Engineer: The target is holo-[acyl-carrier-protein] synthase from Bacilli, and the binder is a nanobody. What is the site like?

Analyst: It spans helix, strand and loop, with a hydrophobic patch beside acidic residues. All structures and binding outcomes here are computed predictions, not measurements.

Engineer: The target sequence is: MILGVGTDLVEINRIKNNYLRLAERVLTDKELKLFSEFQNEKRKLEYLAGRFAAKEAYAKALGTGIGDVSFKDIEVLHDELGKPYINVQNDTKVHLSISHTEQYAIAFVIIEK

The starting nanobody is: EVQLVESGGGLVKPGGSLRLSCAASGFTFSSKTMAWFRQAPGKEREFVSAINSDGSTYYADSVKGRFTISRDNAKNSLYLQMNSLRAEDTAVYYCARIVFLNGNPRRIVALYWGQGTLVTVSS

The two are predicted to dock like this:
Amino acid sequence: MILGVGTDLVEINRIKNNYLRLAERVLTDKELKLFSEFQNEKRKLEYLAGRFAAKEAYAKALGTGIGDVSFKDIEVLHDELGKPYINVQNDTKVHLSISHTEQYAIAFVIIEK
Amino acid sequence: EVQLVESGGGLVKPGGSLRLSCAASGFTFSSKTMAWFRQAPGKEREFVSAINSDGSTYYADSVKGRFTISRDNAKNSLYLQMNSLRAEDTAVYYCARIVFLNGNPRRIVALYWGQGTLVTVSS
Repeated sequence: MILGVGTDLVEINRIKNNYLRLAERVLTDKELKLFSEFQNEKRKLEYLAGRFAAKEAYAKALGTGIGDVSFKDIEVLHDELGKPYINVQNDTKVHLSISHTEQYAIAFVIIEK
Repeated sequence: EVQLVESGGGLVKPGGSLRLSCAASGFTFSSKTMAWFRQAPGKEREFVSAINSDGSTYYADSVKGRFTISRDNAKNSLYLQMNSLRAEDTAVYYCARIVFLNGNPRRIVALYWGQGTLVTVSS
């Protein structure tokens, strides 16, 4: 049963100016570790924008927005094939897709039980 | 890392009382909705009570008037006062951090669970 759906679109230019501070607010420790390993700013920005969009989309799928669920409560990891997923420790199934261009990142989330 | 640690379970006679505690860490406790659930042997985990950040409380019908949920934000602690205990209250009690889907208290998603504390109500 689908509990909710959410999507979010992030304009990468709007996060460029303070993206290191945004990363510290948004990313979990595991996400920050991978973030720090990227060598160039473009890849860091794409990663951050995608995770930010994913976390916003997840909060929208719950119908709460960010607040009741913090950014750091939502951990986006990747599998062996590089596919991103939201790491949940509960009885829900969460489906995630992230796409990006040079200018935008978009995420789509479905939560089902 | 989010951690929820329950304590206060034990053996009690019918009609008795117990107070459960849950110590929370790894998140901003004062702004989150917290809940108690329970699971009796061979049954599915069921909702017991919840408390919002604004202090609003919710109870399953089976425990209304006997159980009281409370929180102490200064101590990052959640409590459940259980009075007039019955044999059917025997269960493992779990602390949980939850959200209400679309703000609807009838639709609950638990984001994090504690390991549980056993309450046995027996003569």

How do they meet?

Analyst: Mostly through the binder's CDR3 loop, whose Arg97, Val99, Leu101, Asn102, Ala110 and Tyr112 all touch the target. CDR1 adds Lys32. Numbering is sequential along each chain and follows no antibody scheme. Each mutant is compared with the working design, the best one so far.

Engineer: Is binding lost with Y112I?

Analyst: Yes, predicted binding declines. The binder's Tyr112 hydrogen-bonds to the backbone of target Asp73. Isoleucine has no polar side-chain group to offer, which may explain the drop, though the mutant cannot be placed confidently on the target.

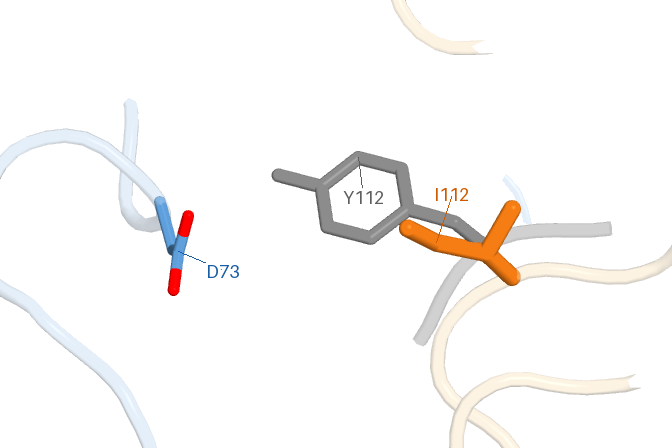
Y112I beside target Asp73, with the old side chain in gray, the new one in orange and the target's residues in blue. These views use one predicted model apiece and draw its polar contacts as dashes; some don't hold up in repeat predictions, and the text doesn't count them.

Engineer: Is the R97P mutant predicted to be the better binder?

Analyst: No, it is predicted worse. The binder's Arg97 forms a salt bridge with target Asp73 and a hydrogen bond to the backbone of target Asp68. The mutant's position is uncertain, but proline has neither the charge nor the donors for those bonds.

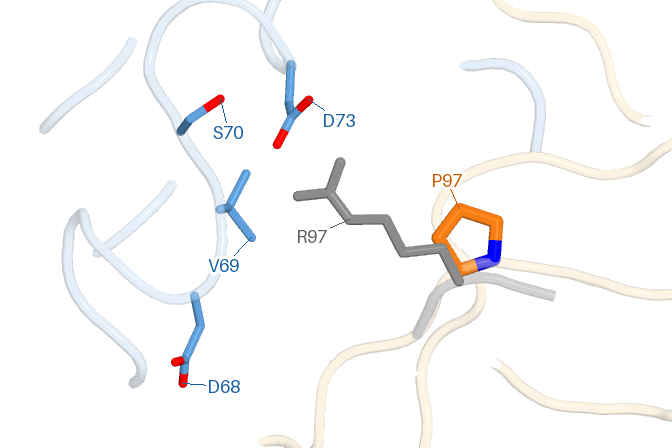
R97P with target Asp68, Val69, Ser70 and Asp73.

Engineer: Does V99M bind more tightly than the working design?

Analyst: No, modelled binding is far weaker. The binder's Val99 rests against target Leu62 and Thr64, while methionine gives no dependable arrangement. Both are hydrophobic, so the trouble is probably fitting a long side chain where a short, branched one sits.

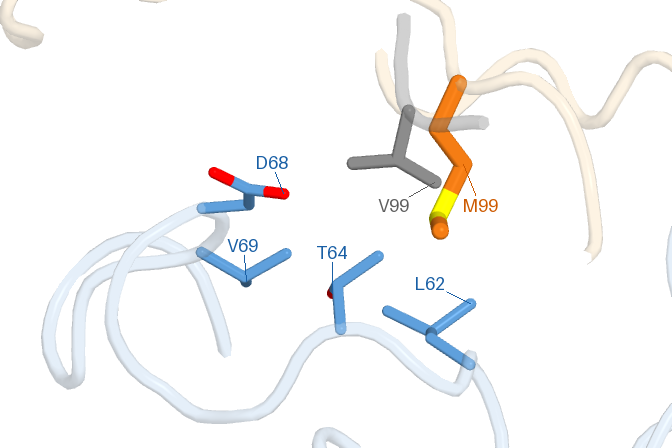
V99M with target Leu62, Thr64, Asp68 and Val69.

Engineer: Tell me whether K32Q improves affinity.

Analyst: No, predicted affinity drops. In CDR1, Lys32 lies against target Asp68 and hydrogen-bonds to target Ser70. Glutamine is polar but shorter and neutral, so it may suit this acidic neighbourhood less well. Its own contacts cannot be assigned reliably.

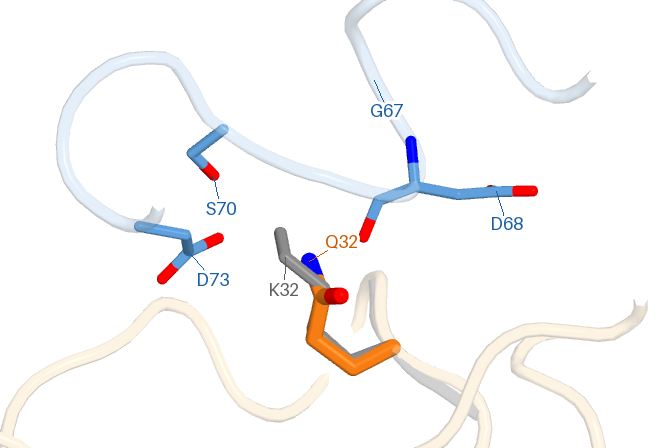
K32Q laid onto the earlier design's pose, near target Gly67, Asp68, Ser70 and Asp73.

Engineer: Does R97G improve binding?

Analyst: No, it makes predicted binding worse and leaves the complex uncertain. Glycine has no side chain to reach target Asp68 or Asp73. Since flexible glycine and rigid proline both fall short, losing arginine's salt bridge and hydrogen bond is the likely common cause.

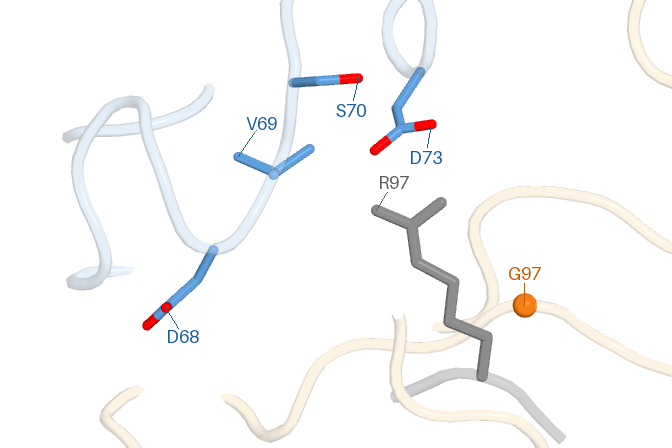
R97G with target Asp68, Val69, Ser70 and Asp73.

Engineer: Is binding lost with N102I?

Analyst: Yes, computed binding declines. The binder's Asn102 and target Leu62 share a hydrogen bond between their backbones, which isoleucine could keep in principle. Its branched, nonpolar side chain may suit this part of the loop poorly, but there is no trustworthy structure to settle that.

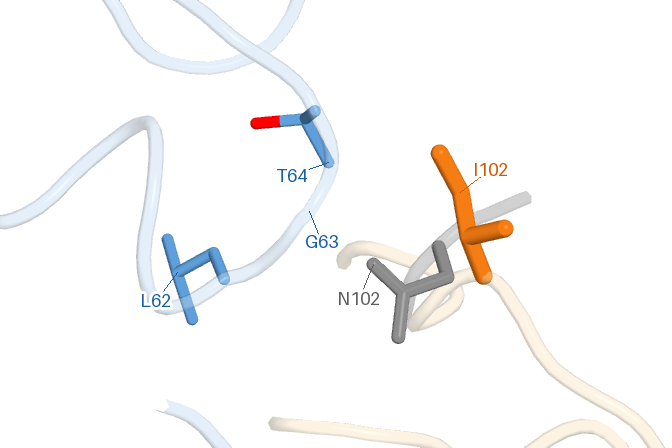
N102I with target Leu62, Gly63 and Thr64.

Engineer: Is K32Y predicted to be the better binder?

Analyst: No, predicted worse, with no clear placement. A bulky, neutral ring replaces the lysine that meets target Asp68 and Ser70. Together with the glutamine result, this suggests that lysine's charge or flexible reach matters more than polarity alone.

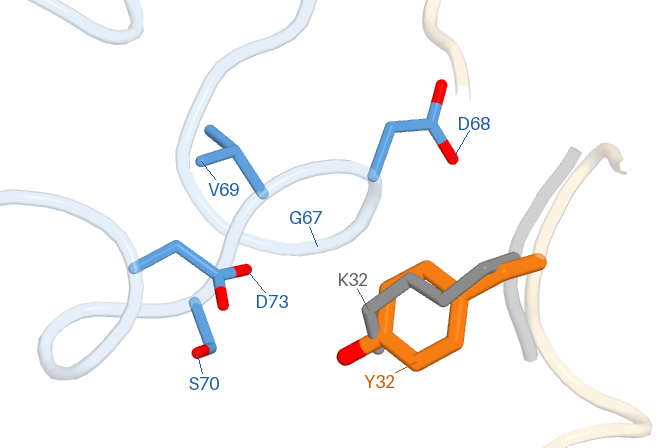
K32Y with target Gly67, Asp68, Val69, Ser70 and Asp73.

Engineer: Does R107F bind more tightly than the working design?

Analyst: Yes, it is predicted to bind more tightly. In CDR3, Arg107 only grazes target Leu3, whereas Phe107 settles against both Met1 and Leu3. An aromatic ring plausibly suits these nonpolar strand residues better than a charged group does.

Elsewhere, binder Tyr112 gains a hydrogen bond to target Asp73, and framework Trp113 gains one to the backbone of target Gln89, while binder Lys32 loses its packing against target Asp68. R107F joins the working design.

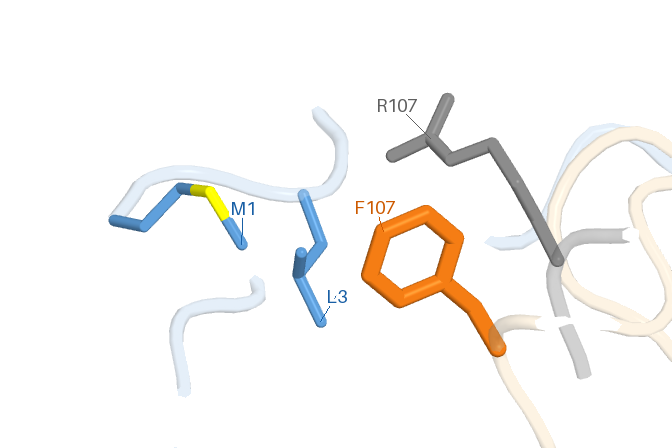
R107F with target Met1 and Leu3.

Engineer: Does affinity improve with N102Q?

Analyst: Yes, predicted affinity improves greatly. The binder's Gln102 keeps the backbone bond with target Leu62 and adds a hydrogen bond to the backbone of target Ala61. Glutamine carries asparagine's amide one carbon farther out, which probably brings it within reach. Isoleucine has no amide to offer at all. N102Q is carried forward alongside R107F.

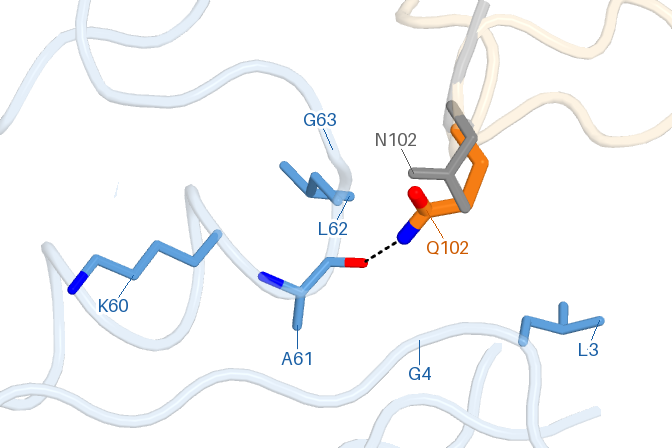
N102Q with target Leu3, Gly4, Lys60, Ala61, Leu62 and Gly63.

Engineer: Does A110P improve binding?

Analyst: No, it is predicted to be roughly neutral. The backbone of binder Ala110 hydrogen-bonds to target Asn90. Proline keeps that bond and also leans against Asn90, but binder Leu111 loses contact with target Val69. The gain and loss may cancel, and the working design keeps alanine.

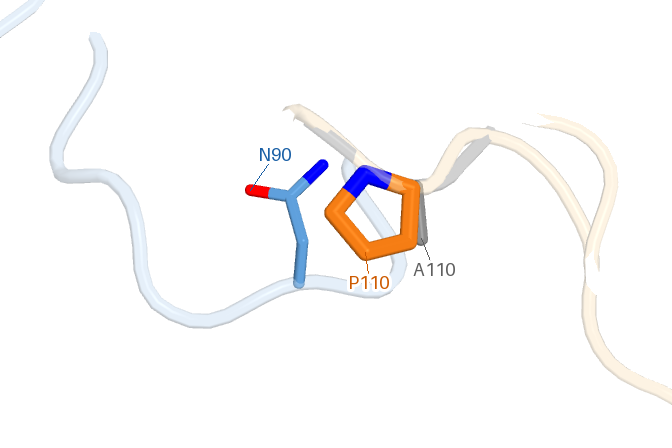
A110P with target Asn90.

Engineer: Is binding lost with V99Y?

Analyst: Yes, predicted binding declines sharply. Tyrosine puts a large ring where valine fits against target Leu62 and Thr64, and no convincing complex emerges. As with methionine, crowding is a reasonable inference.

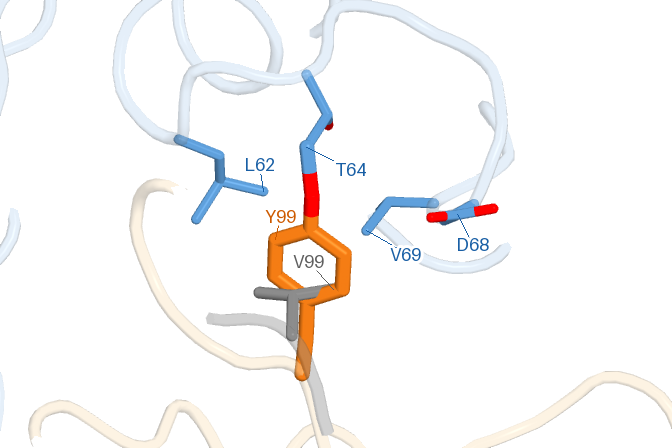
V99Y with target Leu62, Thr64, Asp68 and Val69.

Engineer: Is A110L predicted to be the better binder?

Analyst: No, predicted far worse. The backbone bond to target Asn90 survives, but binder Val99 separates from target Leu62 and Thr64, and binder Leu111 from target Val69. A new contact between binder Leu101 and target Ile111 apparently cannot compensate. The larger side chain seems to shift the loop, disturbing packing some distance from the replacement.

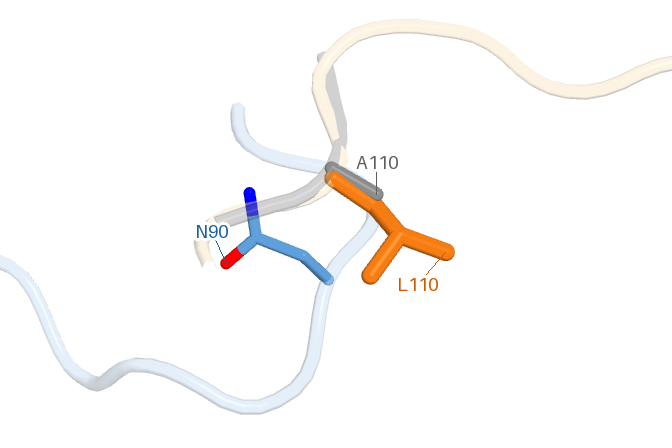
A110L with target Asn90.

Engineer: Does V99L bind more tightly than the working design?

Analyst: No, computed binding is far weaker. Leucine still touches target Leu62 but loses Thr64. Binder Leu111 also leaves target Val69, while binder Leu101 picks up target Ile111. Methionine, tyrosine and leucine are all larger than valine and lack its branch next to the backbone, so this spot appears to select closely for size and shape.

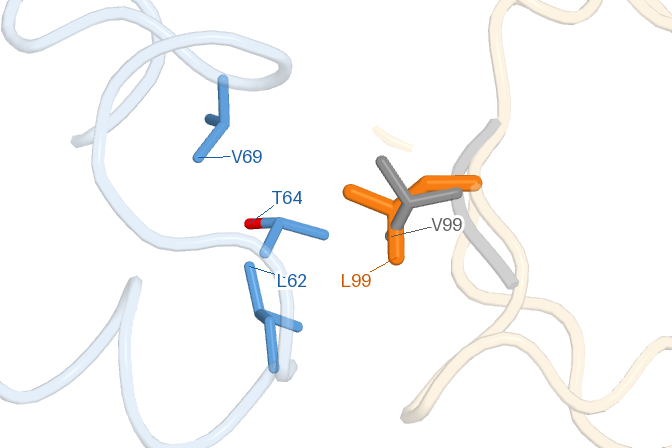
V99L with target Leu62, Thr64 and Val69.

Engineer: Tell me whether L101V improves affinity.

Analyst: Yes, predicted affinity improves. The binder's Val101 sits against target Leu3 and Leu62, just as leucine does, and binder Val99 loses its contact with target Thr64. Those contacts do not explain the gain, though a compact side chain may fit the patch more easily. L101V enters the working design.

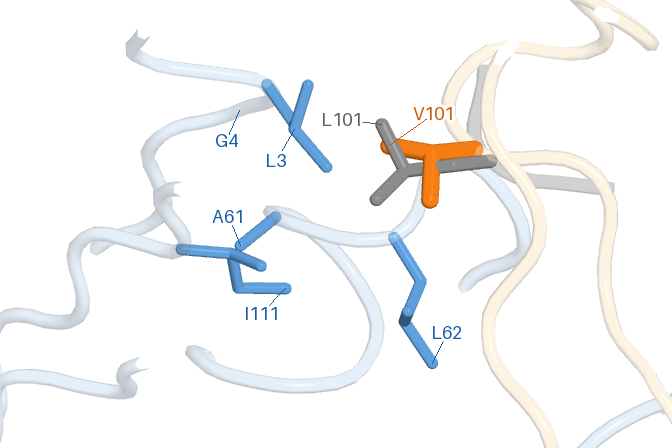
L101V with target Leu3, Gly4, Ala61, Leu62 and Ile111.

Engineer: Does V101W improve binding?

Analyst: No, it makes predicted binding much worse. Valine's packing against target Leu3 and Leu62 gives way to a complex too uncertain to interpret. With valine ahead of leucine and tryptophan far behind valine, space here is probably limited.

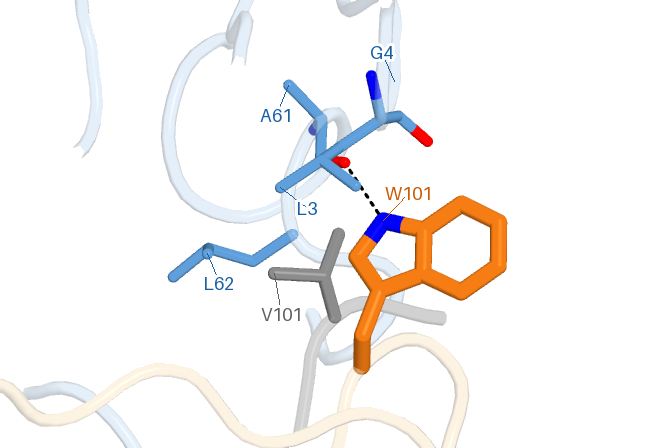
V101W with target Leu3, Gly4, Ala61 and Leu62.

Engineer: Is binding lost with A110N?

Analyst: Yes, modelled binding declines steeply. The binder's Asn110 keeps alanine's backbone bond to target Asn90, so the contacts leave the loss unexplained. Asparagine and leucine both project farther than alanine or proline, which suggests a preference for compact residues. Alanine stays.

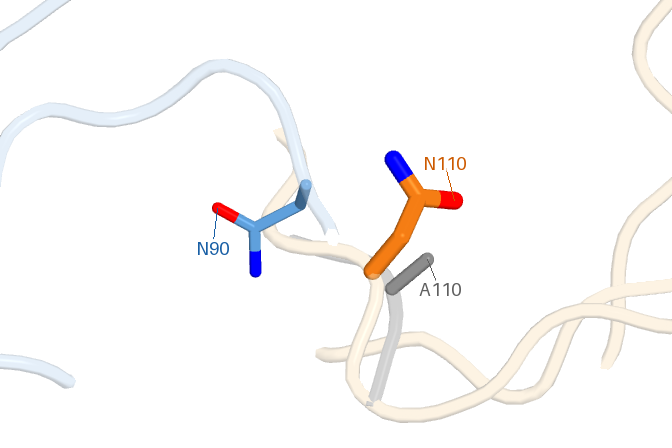
A110N with target Asn90.

Engineer: Which design comes out best overall?

Analyst: The one carrying R107F, N102Q and L101V. It is predicted to bind far better than the starting nanobody, and its interface is modelled with confidence.

Its sequence is: EVQLVESGGGLVKPGGSLRLSCAASGFTFSSKTMAWFRQAPGKEREFVSAINSDGSTYYADSVKGRFTISRDNAKNSLYLQMNSLRAEDTAVYYCARIVFVQGNPRFIVALYWGQGTLVTVSS

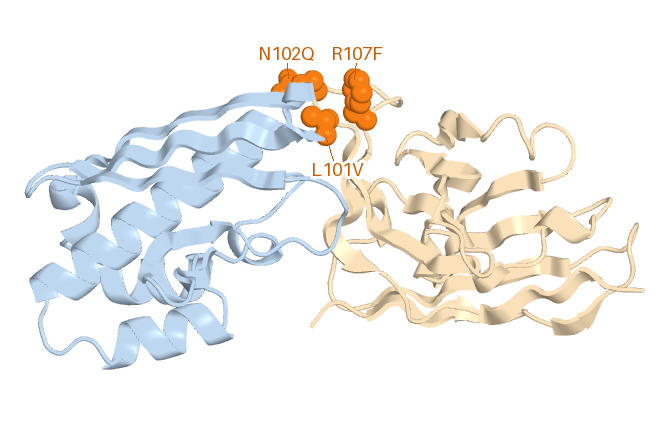
The whole final complex, with the target in pale blue, the binder in pale orange and the side chains that differ from the start as orange spheres.

Engineer: What does this target want from a binder?

Analyst: The predictions favor hydrophobic side chains of closely matched size on the patch formed by target Met1, Leu3 and Leu62. The binder's Phe107 covers Met1 and Leu3, its Val101 spans Leu3 and Leu62, and its Val99 and Val109 also meet Leu62. Binder Leu111 adds packing against target Val69.

Around that patch, they favor polar groups with enough reach. Binder Gln102 bonds to the target backbone at Ala61 and Leu62. The binder's positively charged Lys32 and Arg97, together with Tyr112, serve the acidic area at target Asp68 and Asp73. A compact binder residue at 110, alanine or proline, suits the backbone bond to target Asn90, while framework Trp113 engages target Gln89.

They disfavor giving up the binder's charges at 32 and 97, placing isoleucine at 102 or 112, and above all adding bulk: methionine, leucine or tyrosine at 99, tryptophan at 101, and leucine or asparagine at 110.